# Mutating a minibinder against an Algimonas response regulator

The target was a response regulator from Algimonas, possibly just one domain of it: MARVWSPLATGDIIMTEDAADLGNKRIRVLVVEDEPLIAFDLISEIESGNHDVVGQCATAAKAISLAETLKPDIIVMDIGLMGQADGLDAAREIRTRFGIGCIFVSATLDRVAPEQWHEIDPVALIRKPYRDDALDKAISRAVTG

The starting binder had 85 residues: DEDEDDIVVTEEDERRLERFMANPFNGVSPEERLLIEALLNRMGRSRNPRLRRRARRIIRHFMEEKLRLQREAERRRRRRGGRGR

Predicted starting complex, target first:
Amino acid sequence: MARVWSPLATGDIIMTEDAADLGNKRIRVLVVEDEPLIAFDLISEIESGNHDVVGQCATAAKAISLAETLKPDIIVMDIGLMGQADGLDAAREIRTRFGIGCIFVSATLDRVAPEQWHEIDPVALIRKPYRDDALDKAISRAVTG
Amino acid sequence: DEDEDDIVVTEEDERRLERFMANPFNGVSPEERLLIEALLNRMGRSRNPRLRRRARRIIRHFMEEKLRLQREAERRRRRRGGRGR
């Protein structure tokens, strides 16, 4: 855990690339959203927060595939009414198989039973429409713990 | 970024955006919708923060209208289903 900058056998603290990267660490984000305009907005917000969108897709099934191949640090999942169950199932699978958490963006958070949220263990739940800084705050919290 | 800093929003673009803002789903044709998507994407990637903020406001308006209509359609569906019993 604290071995990111651990030099081999010296008593000196070495400013490694890892130490320099802590101040500039970019979070790799996969965006799941089927509406192009909303996807553009999400991507723009994430990138303005100095993070990288490493992939974008429109379906829950594709999200699982891309999570496996791209190994993002976090997934932002914007699910609609008709895709909500598929998104929850995908998030559960992604968490279980790859250890990757999801931030959910949804207009219908209250339609999901609390037991389902517990099983999924989302990084954050953001209700649409959301404040300008809500997504950036959620991503930042995921990084800092 | 090596993107051009000056995105030109033409008078035709402005009229198209106006119709889109007034009625995001039926105020523009499918072909015009693609032009709006391209324009908003370029504005959102602009180095000019005023253009980025404007694009975001337009997209947020679209998002809010889409959600409002989806909630209204769901309410109608549930009411019809309840009466159909």

The target's site combined an exposed hydrophobic patch (Pro36, Leu37, Ile38, Phe40), acidic residues (Glu35, Asp41, Glu45, Asp132), a loop running through Lys128, Pro129 and Tyr130, and an edge around Ala107 and Arg111. The binder met it mainly with helices 2 and 3.

Every structure and change in binding here was predicted, not measured. Each variant was made from, and compared with, the parent: the best design up to that point.

## Arg60Phe, Met63Leu and Leu67Phe

With Arg60Phe, Met63Leu and Leu67Phe, predicted binding came out far weaker than the parent's. The binder's Arg60 had formed salt bridges with the target's Asp41, Glu45 and Asp132 and hydrogen-bonded to its Tyr130 backbone. Phenylalanine can do neither, a plausible cost, though the variant had no reliable docked structure to check.

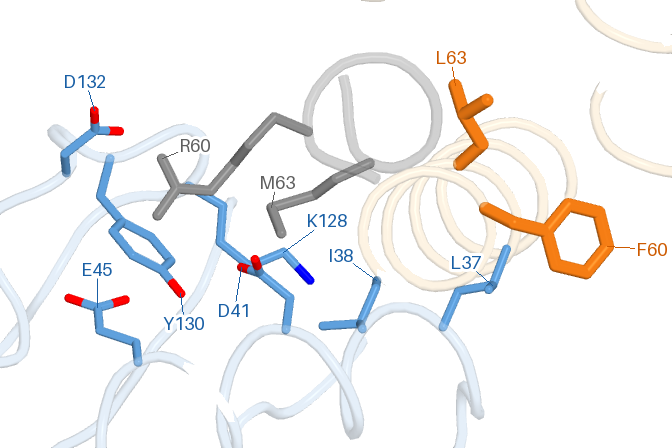
Arg60Phe and Met63Leu overlaid on the parent's pose near target Asp41, Glu45 and Asp132, with old side chains gray, new ones orange and target residues blue. In every panel, a dashed line is a polar contact in that particular model; the text goes by what most predictions agree on, which may be fewer bonds.

## Arg45Ile, Glu64Tyr and Leu67Lys

For Arg45Ile, Glu64Tyr and Leu67Lys, computed binding was much lower. Arg45 had only grazed the target, while Glu64 had rested on its Pro129 and Leu67 on its Ala107. A lysine near the target's Lys128 might be repelled, but the model found no convincing placement, leaving the cause open.

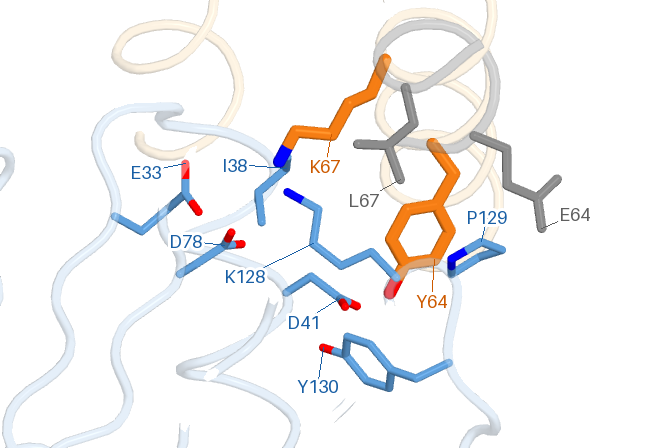
Leu67Lys and Glu64Tyr overlaid on the parent's pose near target Lys128, Pro129 and Tyr130.

## Met63Tyr

Met63Tyr amounted to a large downgrade in predicted binding. The binder's flexible methionine had lain against the target's Ile38 and Lys128. With tyrosine, the complex could not be modelled with confidence, suggesting that a rigid ring fitted this space poorly.

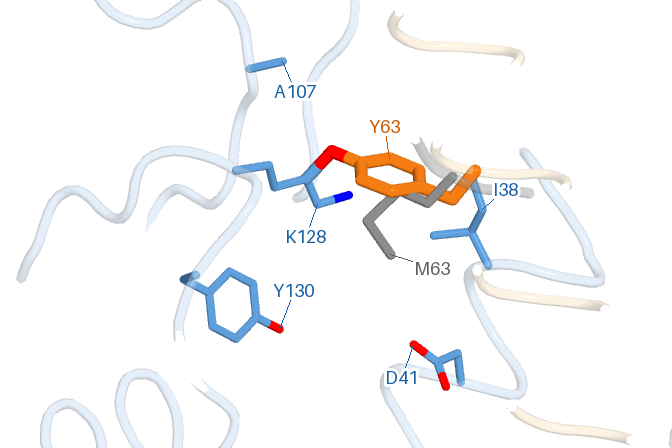
Met63Tyr near target Ile38, Asp41 and Lys128.

## Arg60Lys, Met63Leu and Leu67Phe

Arg60Lys, Met63Leu and Leu67Phe sharply weakened predicted affinity, again leaving no dependable structure. Keeping a positive charge at 60 did not rescue this combination. Lysine may be unable to reproduce arginine's spread of hydrogen bonds, or the other two mutations may have been damaging themselves.

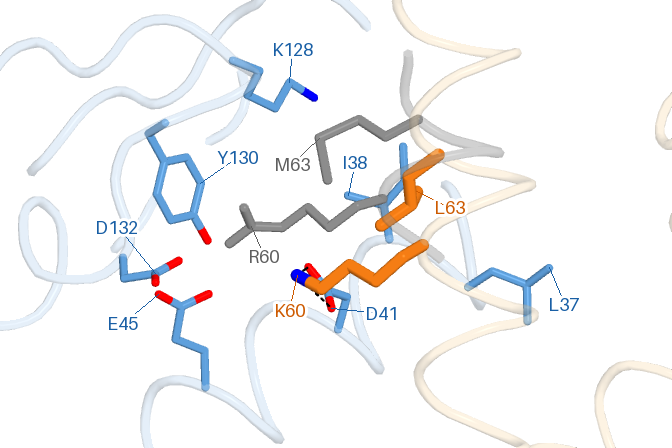
Arg60Lys and Met63Leu near target Asp41, Glu45, Tyr130 and Asp132.

## Asn41Met

With Asn41Met, modelled binding came out far stronger. On binder helix 2, asparagine had touched only the target's Phe40, whereas methionine covered Pro36 too. The binder's Arg45 and Ile59 also settled against Phe40, and its Met63 against the target's Asp41. The longer, nonpolar side chain probably buried the hydrophobic patch better. This variant became the parent.

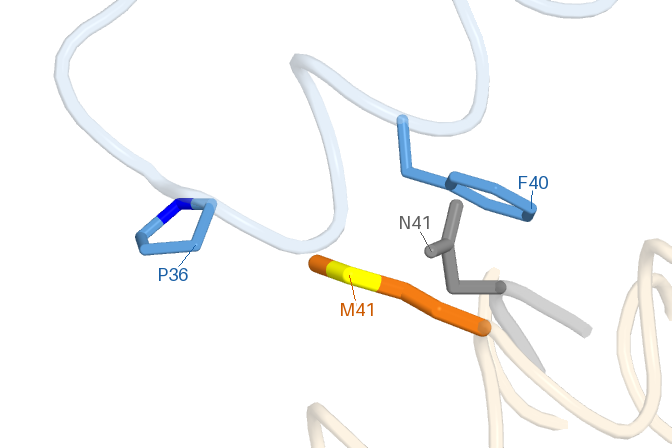
Asn41Met beside target Pro36 and Phe40.

## Arg45Pro, Gln70Lys and Arg78Asp

For Arg45Pro, Gln70Lys and Arg78Asp, predicted binding fell steeply, and no trustworthy arrangement emerged. Arg45 had leaned on the target's Phe40 and Gln70 on its Leu81, while Arg78 had no stable contact. Proline lacks the backbone NH that helices use and may have distorted helix 2, though it was not tested alone.

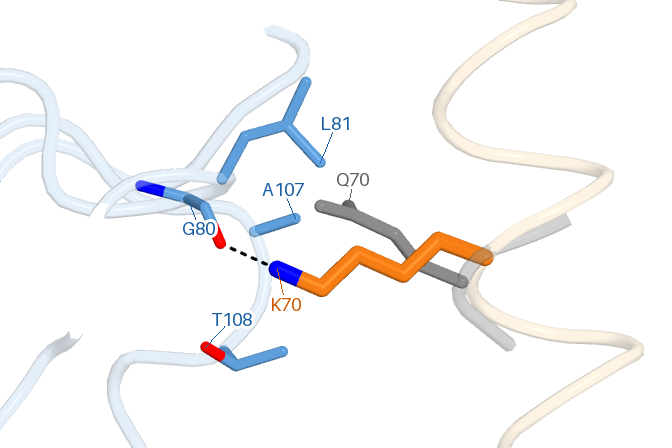
Gln70Lys near target Leu81, Ala107 and Thr108.

## Ile59Val, Phe62Trp and Glu74Thr

Ile59Val, Phe62Trp and Glu74Thr were a downgrade to computed binding. The shorter valine no longer reached the target's Asp41, threonine gave up the salt bridge to its Arg111, and tryptophan kept phenylalanine's partners without adding any. The binder's Met41 and Arg45 also came off Phe40, losses that new contacts from its Arg33 and Ala55 apparently did not offset.

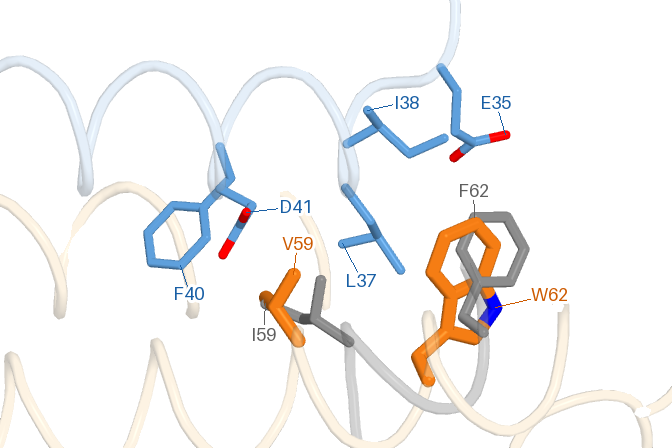
Phe62Trp and Ile59Val beside target Glu35, Leu37, Ile38 and Phe40.

## Leu67Ala, Arg77Trp and Gly84Arg

Leu67Ala, Arg77Trp and Gly84Arg improved predicted affinity. Alanine let go of the target's Ala107 but stayed against Lys128, and the binder's Met63 and Glu64 regained contact with Lys128 and Pro129. A smaller side chain may have let helix 3 settle onto that loop. Losing Arg77 also removed a positive charge near the target's Arg111, so the credit could not be assigned. Neither Trp77 nor Arg84 touched the target consistently. All three mutations were carried forward.

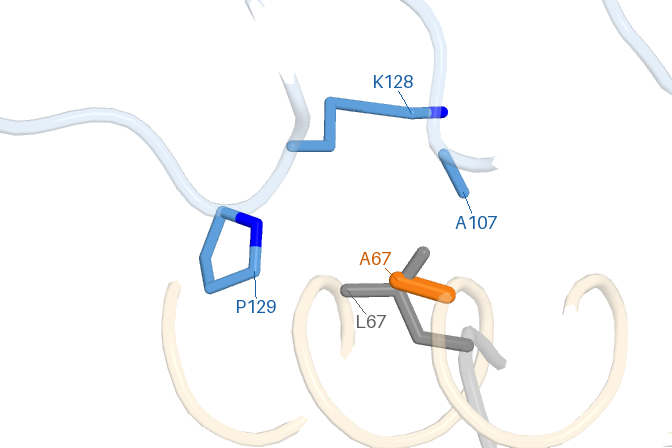
Leu67Ala near target Ala107, Lys128 and Pro129.

## Lys66Pro

With Lys66Pro, predicted binding came out much weaker. The salt bridge from the binder's Lys66 to the target's Glu35 vanished, and farther along helix 3, Glu74 stopped packing against the target's Arg111. Proline probably both removed a useful charge and bent the helix.

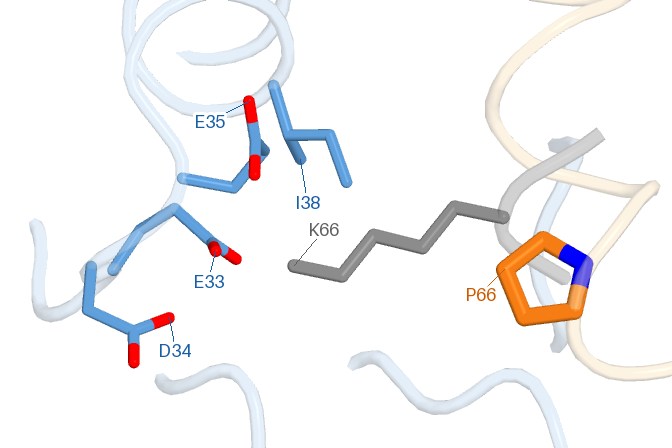
Lys66Pro near target Asp34, Glu35 and Ile38.

## Glu37Lys, Ala67Ser and Glu74Asp

For Glu37Lys, Ala67Ser and Glu74Asp, modelled binding was far lower. The binder's new Lys37 paired with the target's Glu35 but left Pro36, and Lys66 lost its own bridge to Glu35, perhaps through competition. Ser67 still touched the target's Lys128, while Asp74 kept the Arg111 bridge but approached the like-charged Asp110. The binder's Arg60 and Met63 each lost some packing too.

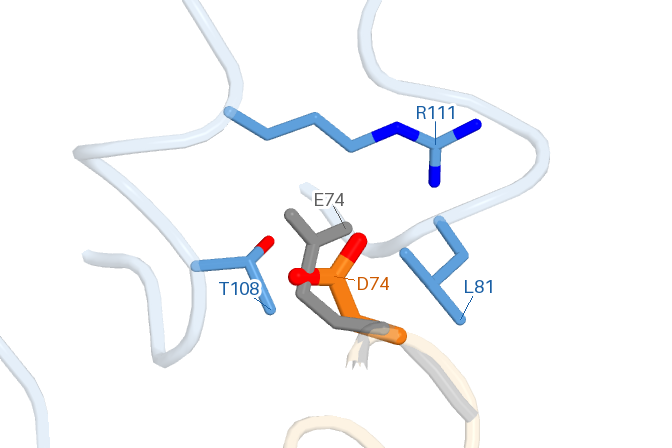
Glu74Asp near target Leu81, Thr108 and Arg111.

## Met41Arg, Arg45Lys and Trp77Arg

Met41Arg, Arg45Lys and Trp77Arg counted as a downgrade in predicted binding. Arg41 and Lys45 both still met the target's Phe40, and Arg77 merely brushed its Leu81. However, Pro36 lost contact with binder positions 41 and 37, and the target's Asp41 lost packing from Arg60 and Met63. A charged side chain may have suited the hydrophobic patch less well than methionine.

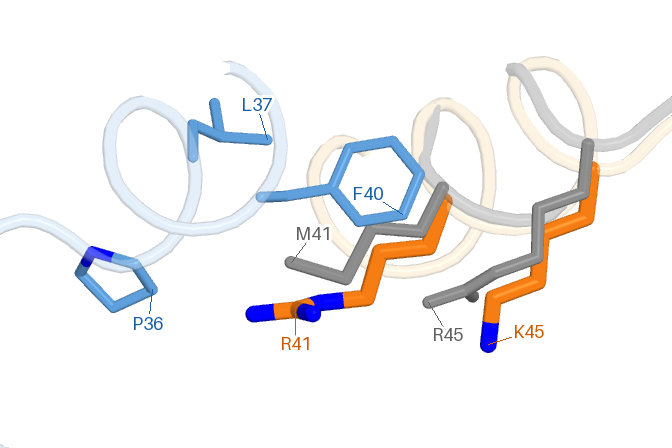
Met41Arg and Arg45Lys beside target Pro36, Leu37 and Phe40.

## Phe20Tyr, Met41Tyr and Arg45Thr

Phe20Tyr, Met41Tyr and Arg45Thr greatly weakened computed affinity. On helix 1, Tyr20 scarcely reached the target's Leu37, where phenylalanine had packed. Tyr41 and Thr45 held on to Phe40, but Pro36 again lost two partners, and the binder's Arg33 lost its bridge to Glu35. The bulkier rings may have displaced the binder from the patch.

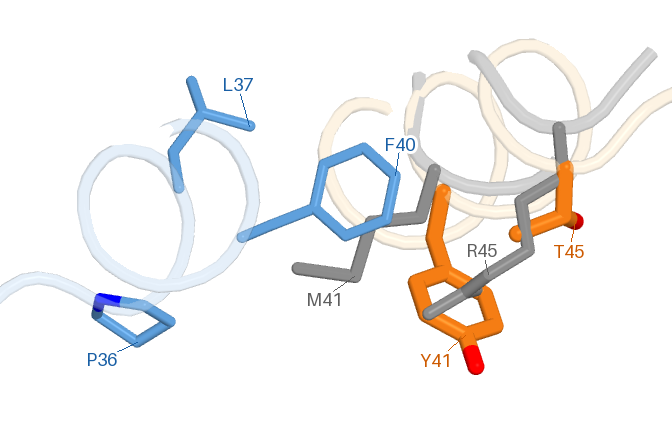
Met41Tyr and Arg45Thr beside target Pro36, Leu37 and Phe40.

## Arg45Gln, Arg60Gln and Lys66Phe

With Arg45Gln, Arg60Gln and Lys66Phe, predicted binding came out far below the parent's. Gln45 stayed on the target's Phe40, but Gln60 kept none of arginine's links to Asp41, Asp132 and Tyr130. Phe66 traded the Glu35 salt bridge for contact with Ile38, and the binder's Arg56 and Met63 lost their hold on the target's Lys128–Asp132 loop. Removing positive charges opposite an acidic surface was the likely cost.

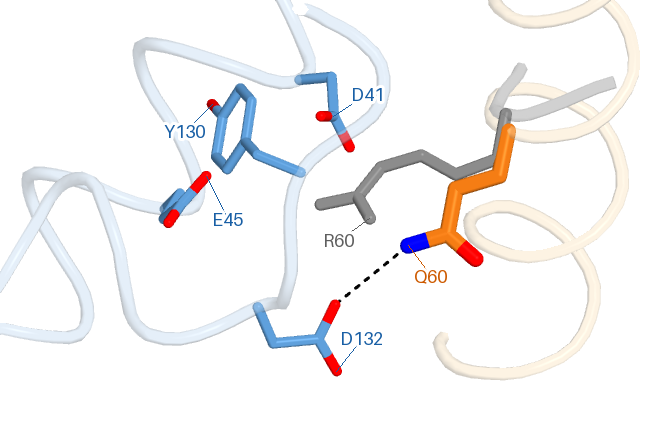
Arg60Gln near target Asp41, Glu45, Tyr130 and Asp132.

## Met41Gln, Phe62Tyr and Trp77Arg

For Met41Gln, Phe62Tyr and Trp77Arg, predicted binding held roughly steady. Tyr62 added a hydrogen bond to the target's Glu35 but slipped off Leu37. Gln41 lost the target's Pro36, and Arg77 again sat near its Arg111. Gains and losses may have cancelled, and the parent stayed.

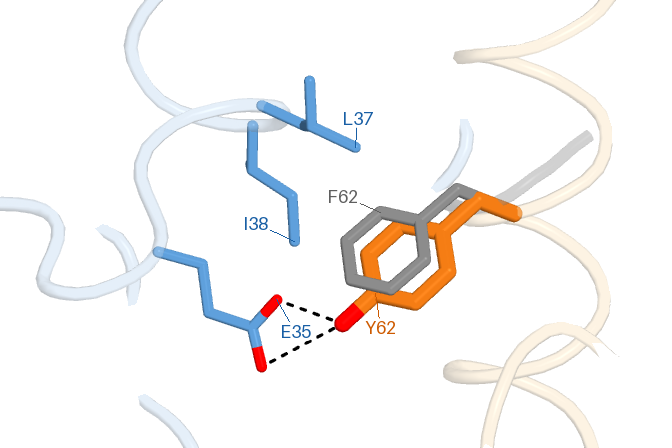
Phe62Tyr beside target Glu35, Leu37 and Ile38.

## Glu74Asp

Alone, Glu74Asp was about neutral for modelled binding and did not replace the parent. The shorter acid kept the salt bridge to the target's Arg111, touched Thr108 and came near Asp110. The earlier drop with Glu37Lys and Ala67Ser therefore probably involved one or both of those mutations.

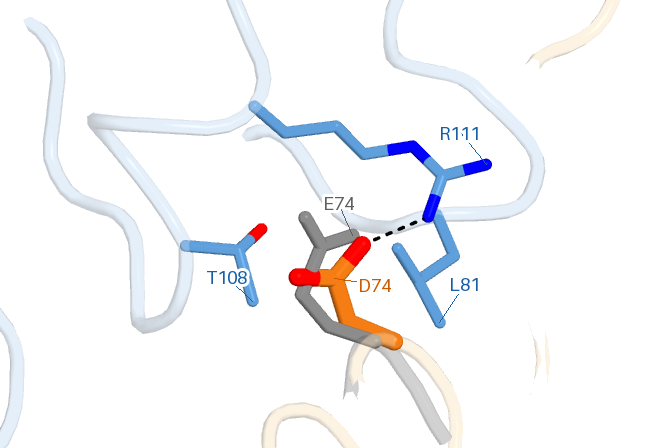
Glu74Asp alongside target Thr108 and Arg111.

## Arg56Lys, Phe62Tyr, Gln70Glu and Glu74Asp

Arg56Lys, Phe62Tyr, Gln70Glu and Glu74Asp improved predicted affinity. Tyr62 hydrogen-bonded to the target's Glu35, this time keeping both Leu37 and Ile38. Lys56 preserved the bridges to Glu45 and Asp132, and Asp74 the one to Arg111. Glu70 only skimmed the target's Ala107, where glutamine had packed, and Met63 left Lys128. The new hydrogen bond was a plausible contributor, but Phe62Tyr was never tested alone. All four mutations were kept.

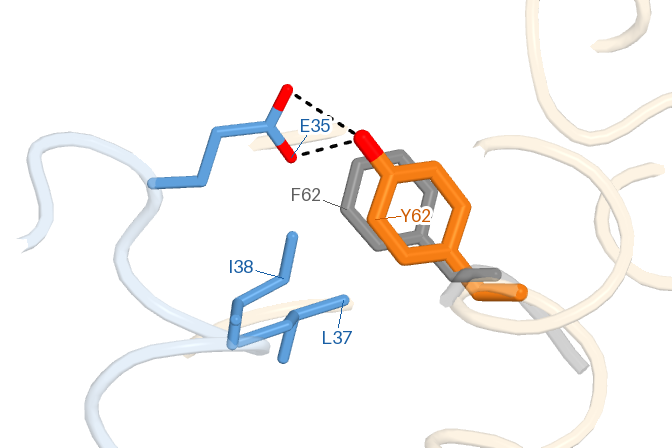
Phe62Tyr with target Glu35, Leu37 and Ile38.

## What the predictions favored

That last variant was the best overall, with a confidently modelled interface and far stronger predicted binding than the start. It carried Asn41Met, Arg56Lys, Phe62Tyr, Leu67Ala, Gln70Glu, Glu74Asp, Arg77Trp and Gly84Arg.

Its sequence was: DEDEDDIVVTEEDERRLERFMANPFNGVSPEERLLIEALLMRMGRSRNPRLRRRAKRIIRHYMEEKARLEREADRRWRRRGGRRR

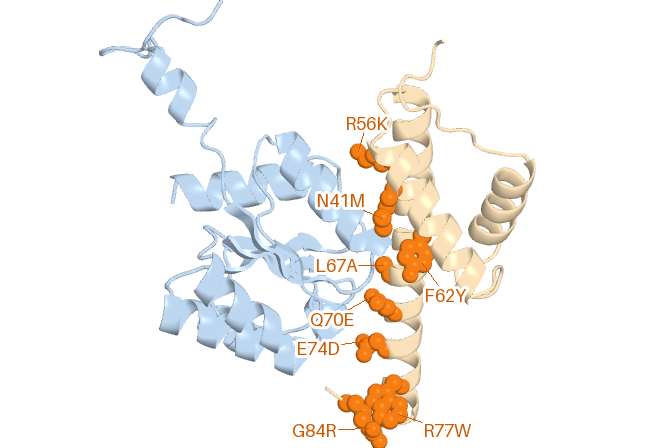
The whole final complex, with the target pale blue, the binder pale orange and side chains that differ from the start as orange spheres.

Over the target's hydrophobic patch, the predictions favored a flexible, nonpolar methionine at binder position 41, the only gain traced to a single mutation. Ile59 and an aromatic ring at 62 completed the cover, with tyrosine also able to hydrogen-bond to Glu35.

Opposite the target's acids, they favored positive charges: Arg60 at the center, arginine or lysine at 56, and Arg33 and Lys66 facing Glu35. The target's Arg111 suited either acid at binder position 74. Along the Lys128 loop, the best designs kept methionine at 63 and a small alanine at 67.

The clearest things to avoid were tyrosine at 63 and proline at 66, each sharply unfavorable in the predictions on its own. Replacing Arg60, putting proline at 45, or placing arginine or tyrosine at 41 also fared poorly, though always alongside other mutations.